The last residue of the bacterial growth inhibitor PemK is a glycine, which has no side chain and offers a binder only its backbone. It lies in the site addressed here by a 93-residue helical minibinder.

Target sequence: MRRGDIVTVVIQGDYGKPRPALVIQSDLFSDHPSITILPITSDRRDGAPLFRLDVEPDAENGLRLPCQIMVDKAQTVRGEKIGDRIGRLTDDQMVAVNQALALWVGLG

Starting binder: SERARKLVARLRAAAEYLKKAGRRYYADDGGKQRLFISLTRKFERNLAAVPPDDIAGMKRAARRHYDDMMRAFGQSARVRLTLYLLFSRVLAS

All structures and binding effects described here were computed, and none was measured.

In the starting model, the binder's helix 1 lay against the target's Pro49 and Leu50 loop, with binder Lys6 forming a salt bridge to target Asp54. Helix 4 ran along the target's helical stretch from Asp92 to Leu103, and both binder helices reached the terminal Gly108.

## Variant 1: L81N

The predicted effect of L81N was strongly negative. The binder's Leu81, in helix 4, had rested against target Gly108, and with asparagine the binder could not be placed reliably. A shorter, polar side chain probably covered that backbone poorly.

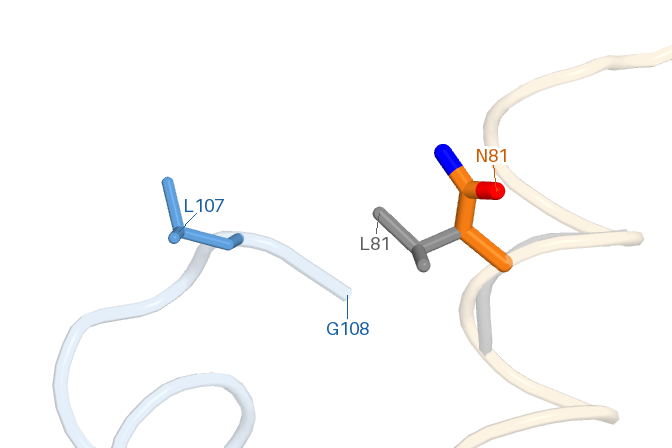
L81N is overlaid on the earlier design's pose near target Leu107 and Gly108, with the old side chain gray, the new one orange and target residues blue. Only one of the repeated predictions is pictured each time, with dashes for its possible hydrogen bonds; only those that persist from model to model count as bonds in the text.

## Variant 2: R78A and S88T

Together, R78A and S88T were predicted to destabilize the complex severely. In helix 4, Arg78 had grazed target Gly106 and Gly108, while Ser88 had hydrogen-bonded to target Gln99. No dependable binding arrangement emerged. Either the lost reach of arginine or threonine's extra methyl group could have been responsible.

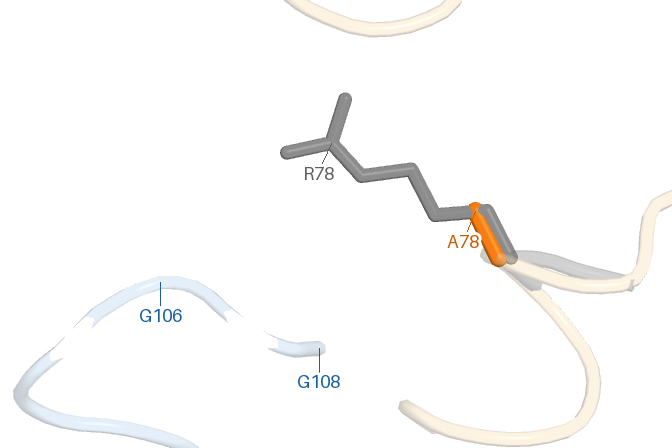
R78A is overlaid on the earlier pose beside target Gly106 and Gly108.

## Variant 3: L81K and R89D

Combining L81K with R89D had a large negative predicted effect, and the binder's placement became uncertain. Lysine put a charge where Leu81 had covered target Gly108. Arg89, further along helix 4, had formed a salt bridge with target Asp92 and lain against Ala96 and Gln99. Aspartate there might repel Asp92, although the two mutations cannot be judged separately.

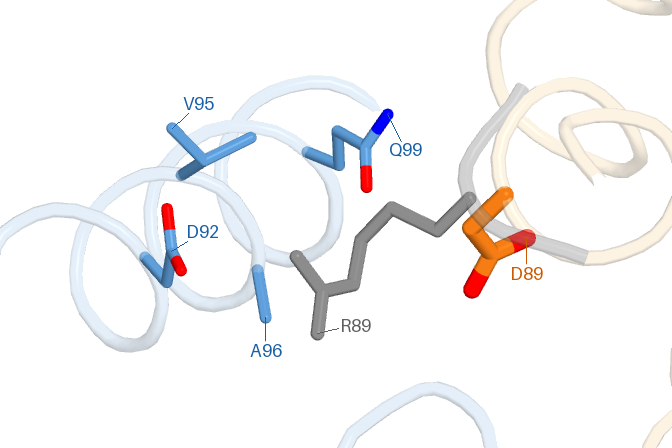
R89D is shown with target Asp92, Val95, Ala96 and Gln99.

## Variant 4: A13G

A13G was predicted to destabilize the complex greatly. The methyl group of Ala13, in helix 1, had nestled against target Pro49 and Leu50, and without it no convincing pose was found. Glycine removes that nonpolar contact and also tends to loosen helices, so both effects may have contributed.

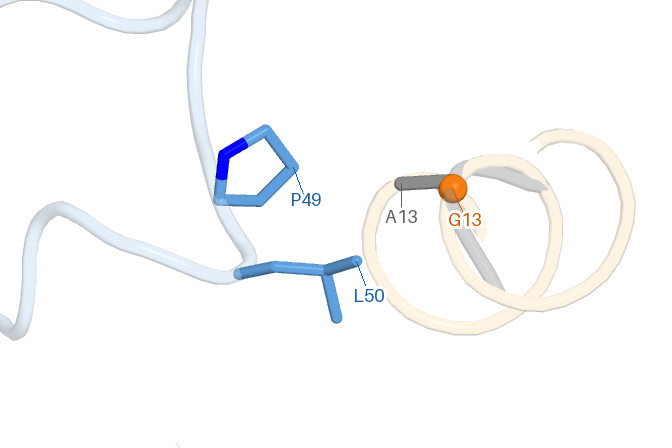
A13G is overlaid on the earlier pose next to target Pro49 and Leu50.

## Variant 5: L86I

For L86I, the predicted effect was negative. Leu86 in helix 4 had touched both Leu50 and Leu103 of the target, whereas isoleucine retained only Leu103. Branching close to the backbone may have suited this spot less well.

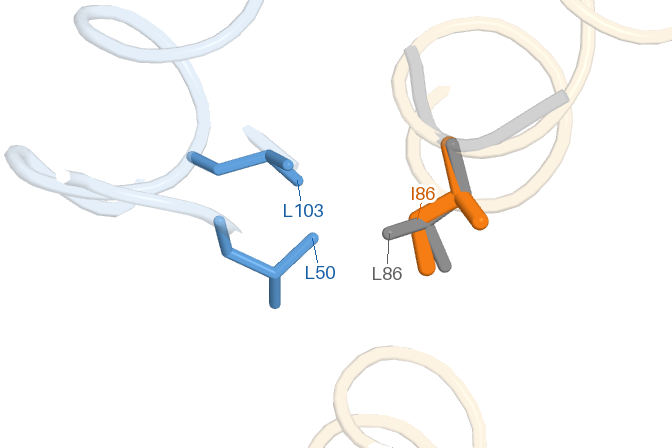
L86I is shown with target Leu50 and Leu103.

## Variant 6: Y84W

Y84W was predicted to stabilize the complex, and this variant became the best design so far. Tyr84 in helix 4 had only brushed target Gln99, but tryptophan settled against it. The broader ring probably covered more of the glutamine side chain, and the gain came even though binder Leu81 lost contact with target Gly108.

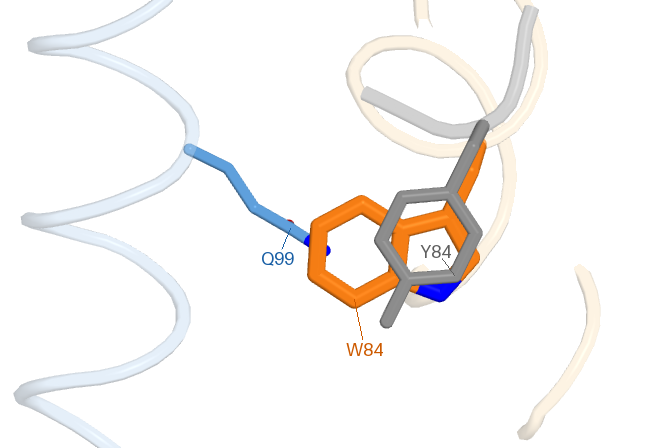
Y84W is shown beside target Gln99.

## Variant 7: R10N and Y25I

Made on the Trp84 design, R10N with Y25I had a negative predicted effect. Arg10 in helix 1 had lain along target Leu50, while the shorter asparagine only skimmed Pro49 and Leu50. Tyr25 had rested on target Gly108 and hydrogen-bonded to its backbone, and isoleucine made no lasting contact. Either loss might explain the result.

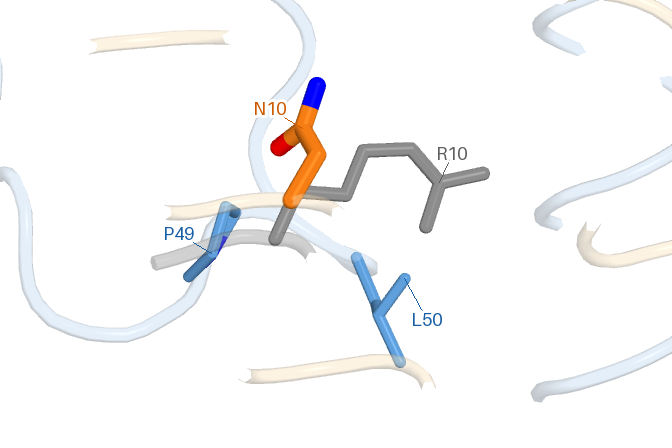
R10N is shown with target Pro49 and Leu50.

## Variant 8: A9F

The prediction for A9F was a large destabilization. Ala9 in helix 1 had made glancing contact with target Pro49, and phenylalanine instead leaned on target Asp46. A bulky nonpolar ring is a poor partner for a carboxylate, and it may also have crowded the loop.

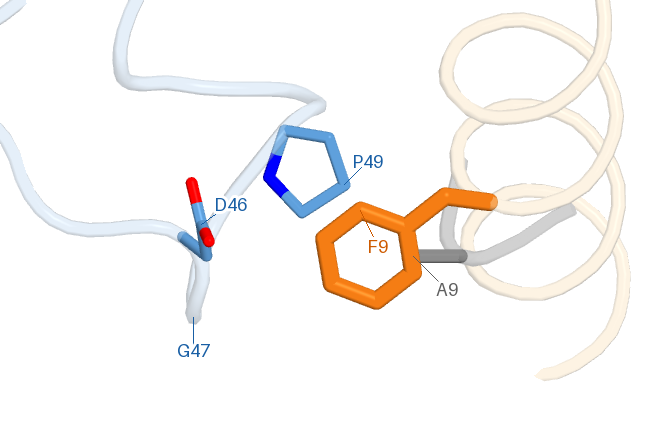
A9F is shown with target Asp46, Gly47 and Pro49.

## Variant 9: R10L and R89A

R10L and R89A together were predicted to be strongly destabilizing. Leucine at binder position 10 contacted target Pro49 in place of Leu50. Ala89 just reached target Gln99, giving up arginine's salt bridge and backbone hydrogen bond with Asp92 and its contact with Ala96. That loss is a plausible cause, though it was not isolated. A new salt bridge from binder Arg5 to target Asp46 did not compensate.

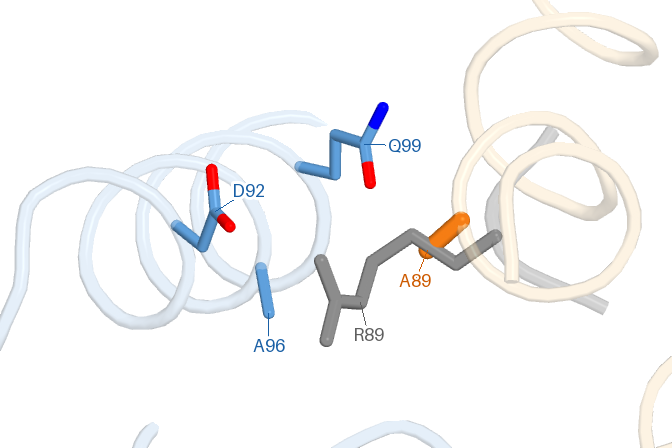
R89A is shown with target Asp92, Ala96 and Gln99.

## Variant 10: A14L

A14L had a strongly negative predicted effect. Ala14 in helix 1 had scarcely reached target Leu50, and leucine made fuller contact, but binder Leu86 lost its own contact with that residue. The Arg5 salt bridge to target Asp46 appeared again. The larger side chain may have shifted the binder's seating, so that an added hydrophobic contact made for a poorer overall fit.

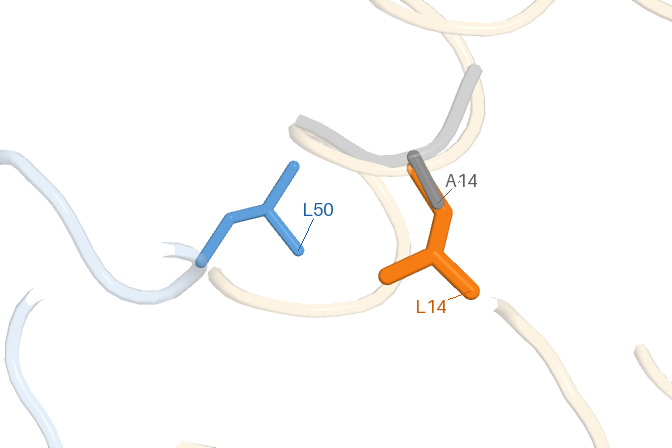
A14L is shown beside target Leu50.

## Variant 11: T82L

With T82L, the complex was predicted to be heavily destabilized. Thr82 in helix 4 had sat against target Gly108, and the leucine variant had no reliable pose. There may have been too little room for a longer side chain beside the target's terminus.

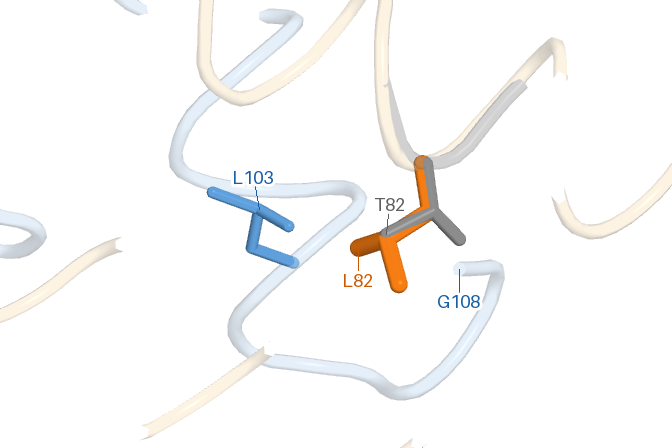
T82L is overlaid on the earlier pose near target Leu103 and Gly108.

## Variant 12: R10Y

The predicted effect of R10Y was positive, and it joined Trp84 in the best design so far. Where arginine had lain against target Leu50, tyrosine covered both Pro49 and Leu50. Aromatic rings sit well against proline, which probably helped. Binder Leu81 also gained contact with target Leu107, while Leu86 let go of Leu50, suggesting that this last contact was not essential in itself.

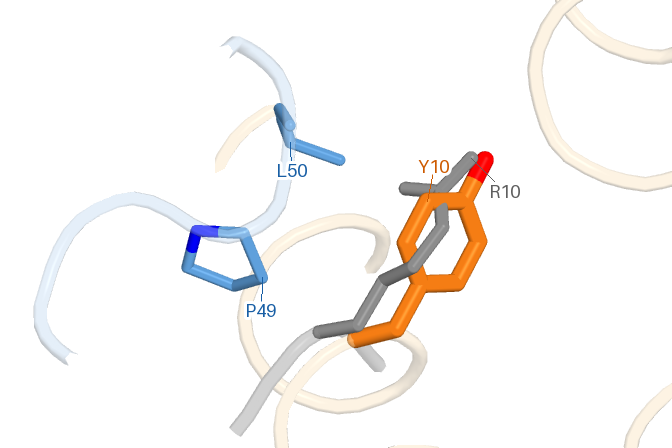
R10Y is shown with target Pro49 and Leu50.

## Variant 13: R64E and A77P

The pair R64E and A77P had an essentially neutral predicted effect and was not kept. Neither position 64 in helix 3 nor position 77 in helix 4 had persistent contact with the target, before or after mutation.

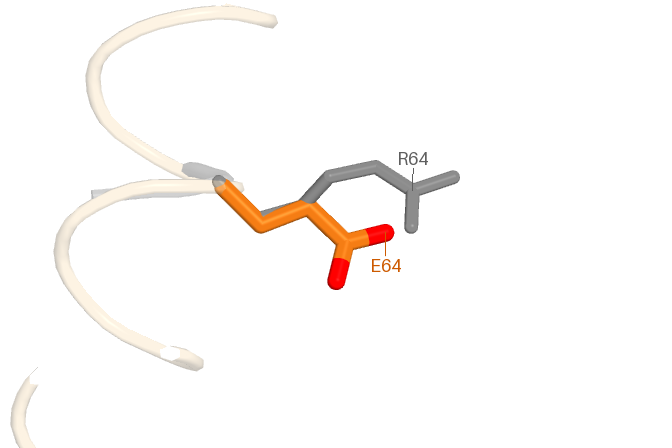
R64E is shown, with no target residue close enough to draw.

## Variant 14: Y10Q

Y10Q was predicted to destabilize the complex substantially. Glutamine only grazed target Pro49 and Leu50, which the binder's tyrosine had covered. Like the earlier asparagine, it suggested that a polar amide offers this nonpolar patch too little surface.

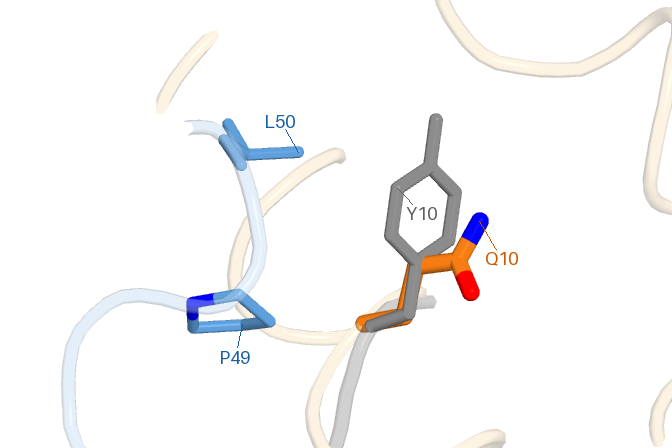
Y10Q is shown with target Pro49 and Leu50.

## Variant 15: R64E

Alone, R64E left predicted stability about the same and was not carried forward. The charge reversal in helix 3 lay away from the target. Binder Arg78 gained a hydrogen bond to the backbone of target Gly108, with no evident benefit.

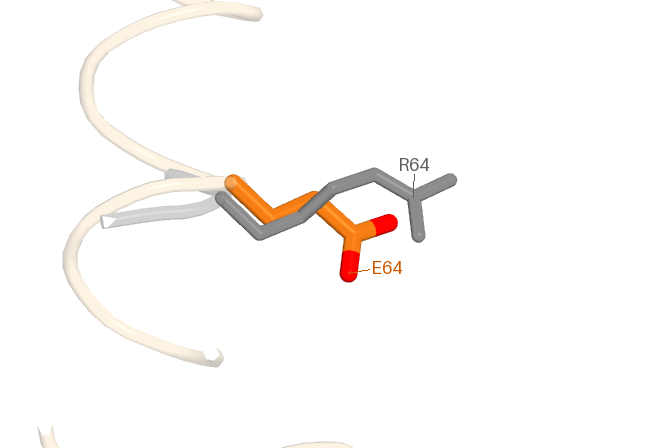
R64E is shown without any target residue in drawing range.

## Variant 16: A77P

A77P by itself was also predicted to be neutral, and the best design so far stood. Neither alanine nor proline engaged the target steadily. Proline often disrupts helices, but may have been tolerated because this position lies near the start of helix 4.

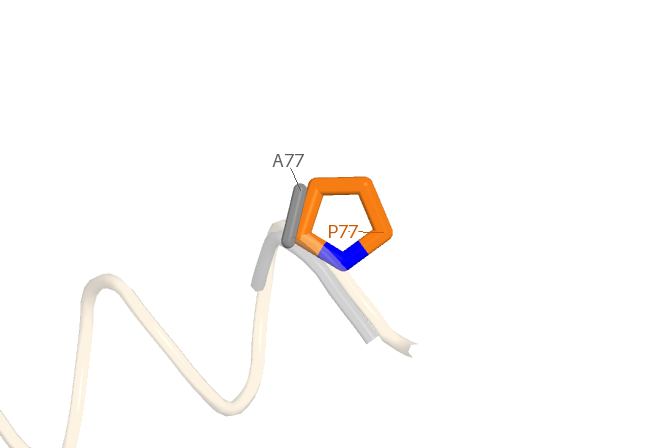
A77P is shown, with no target residue near enough to include.

## Variant 17: G22A and Y25N

G22A and Y25N were jointly predicted to stabilize the complex, and both were kept. Position 22 in helix 1 made no steady target contact with either residue, and Asn25 gave up tyrosine's contact and hydrogen bond with target Gly108. Elsewhere, binder Arg78 gained a hydrogen bond to the backbone of target Gly106, while Leu81 left target Leu107 and Arg89 left target Val95. These contacts do not readily explain the gain. Alanine may have steadied the helix, but neither mutation was tested alone.

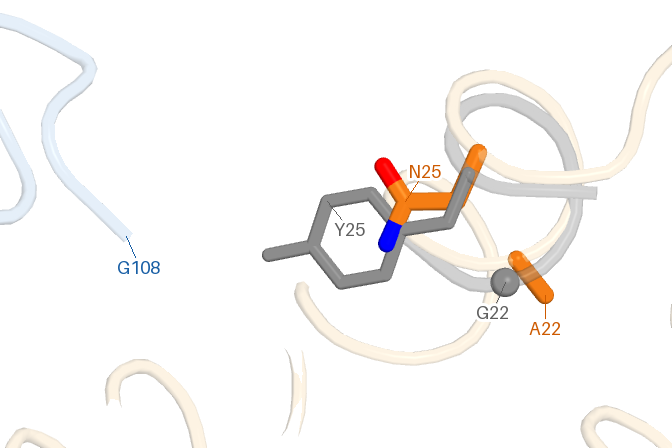
Y25N and G22A are shown with target Gly108.

## What the target wants from a binder

The best design overall carried R10Y, G22A, Y25N and Y84W. It was predicted to form a far more stable complex than the starting binder, with a confidently modelled interface.

Final binder: SERARKLVAYLRAAAEYLKKAARRNYADDGGKQRLFISLTRKFERNLAAVPPDDIAGMKRAARRHYDDMMRAFGQSARVRLTLWLLFSRVLAS

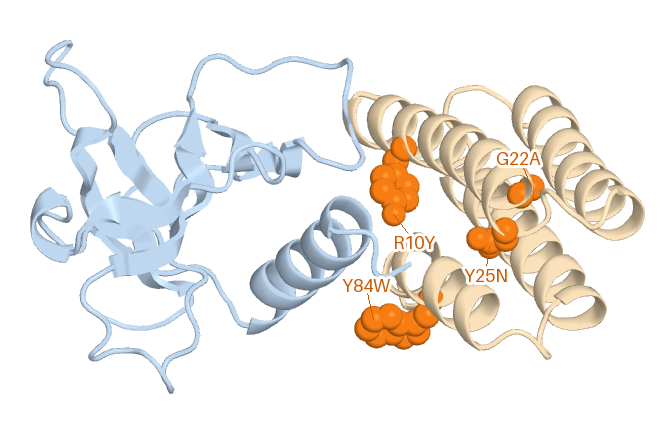
The whole final complex is shown with the target pale blue, the binder pale orange and side chains that differ from the start as orange spheres.

At the target's Pro49 and Leu50, the predictions favor an aromatic ring at binder position 10, with alanines at 9, 13 and 14. Along the target's helix, they favor tryptophan at 84 against Gln99 and leucine at 86 against Leu103. The final model also retained Arg89 paired with target Asp92 and Ser88 bonded to Gln99, although both were mutated only in combinations. Binder Lys6, Tyr17 and Leu85 contributed contacts but were never varied.

At the target's terminus, the predictions favor nonpolar Leu81 and compact Thr82 against Gly108. Hydrogen bonds to the target backbone came from binder Tyr17 and Arg24 at Gly108 and from Arg78 at Gly106, and the bond from Tyr25 proved dispensable in the final design.

The predictions argue against bulky replacements at binder positions 9, 14 and 82, glycine at 13, isoleucine at 86, and polar amides at 10 or 81. Where a single enlarged side chain helped, it was an aromatic ring replacing an already large residue.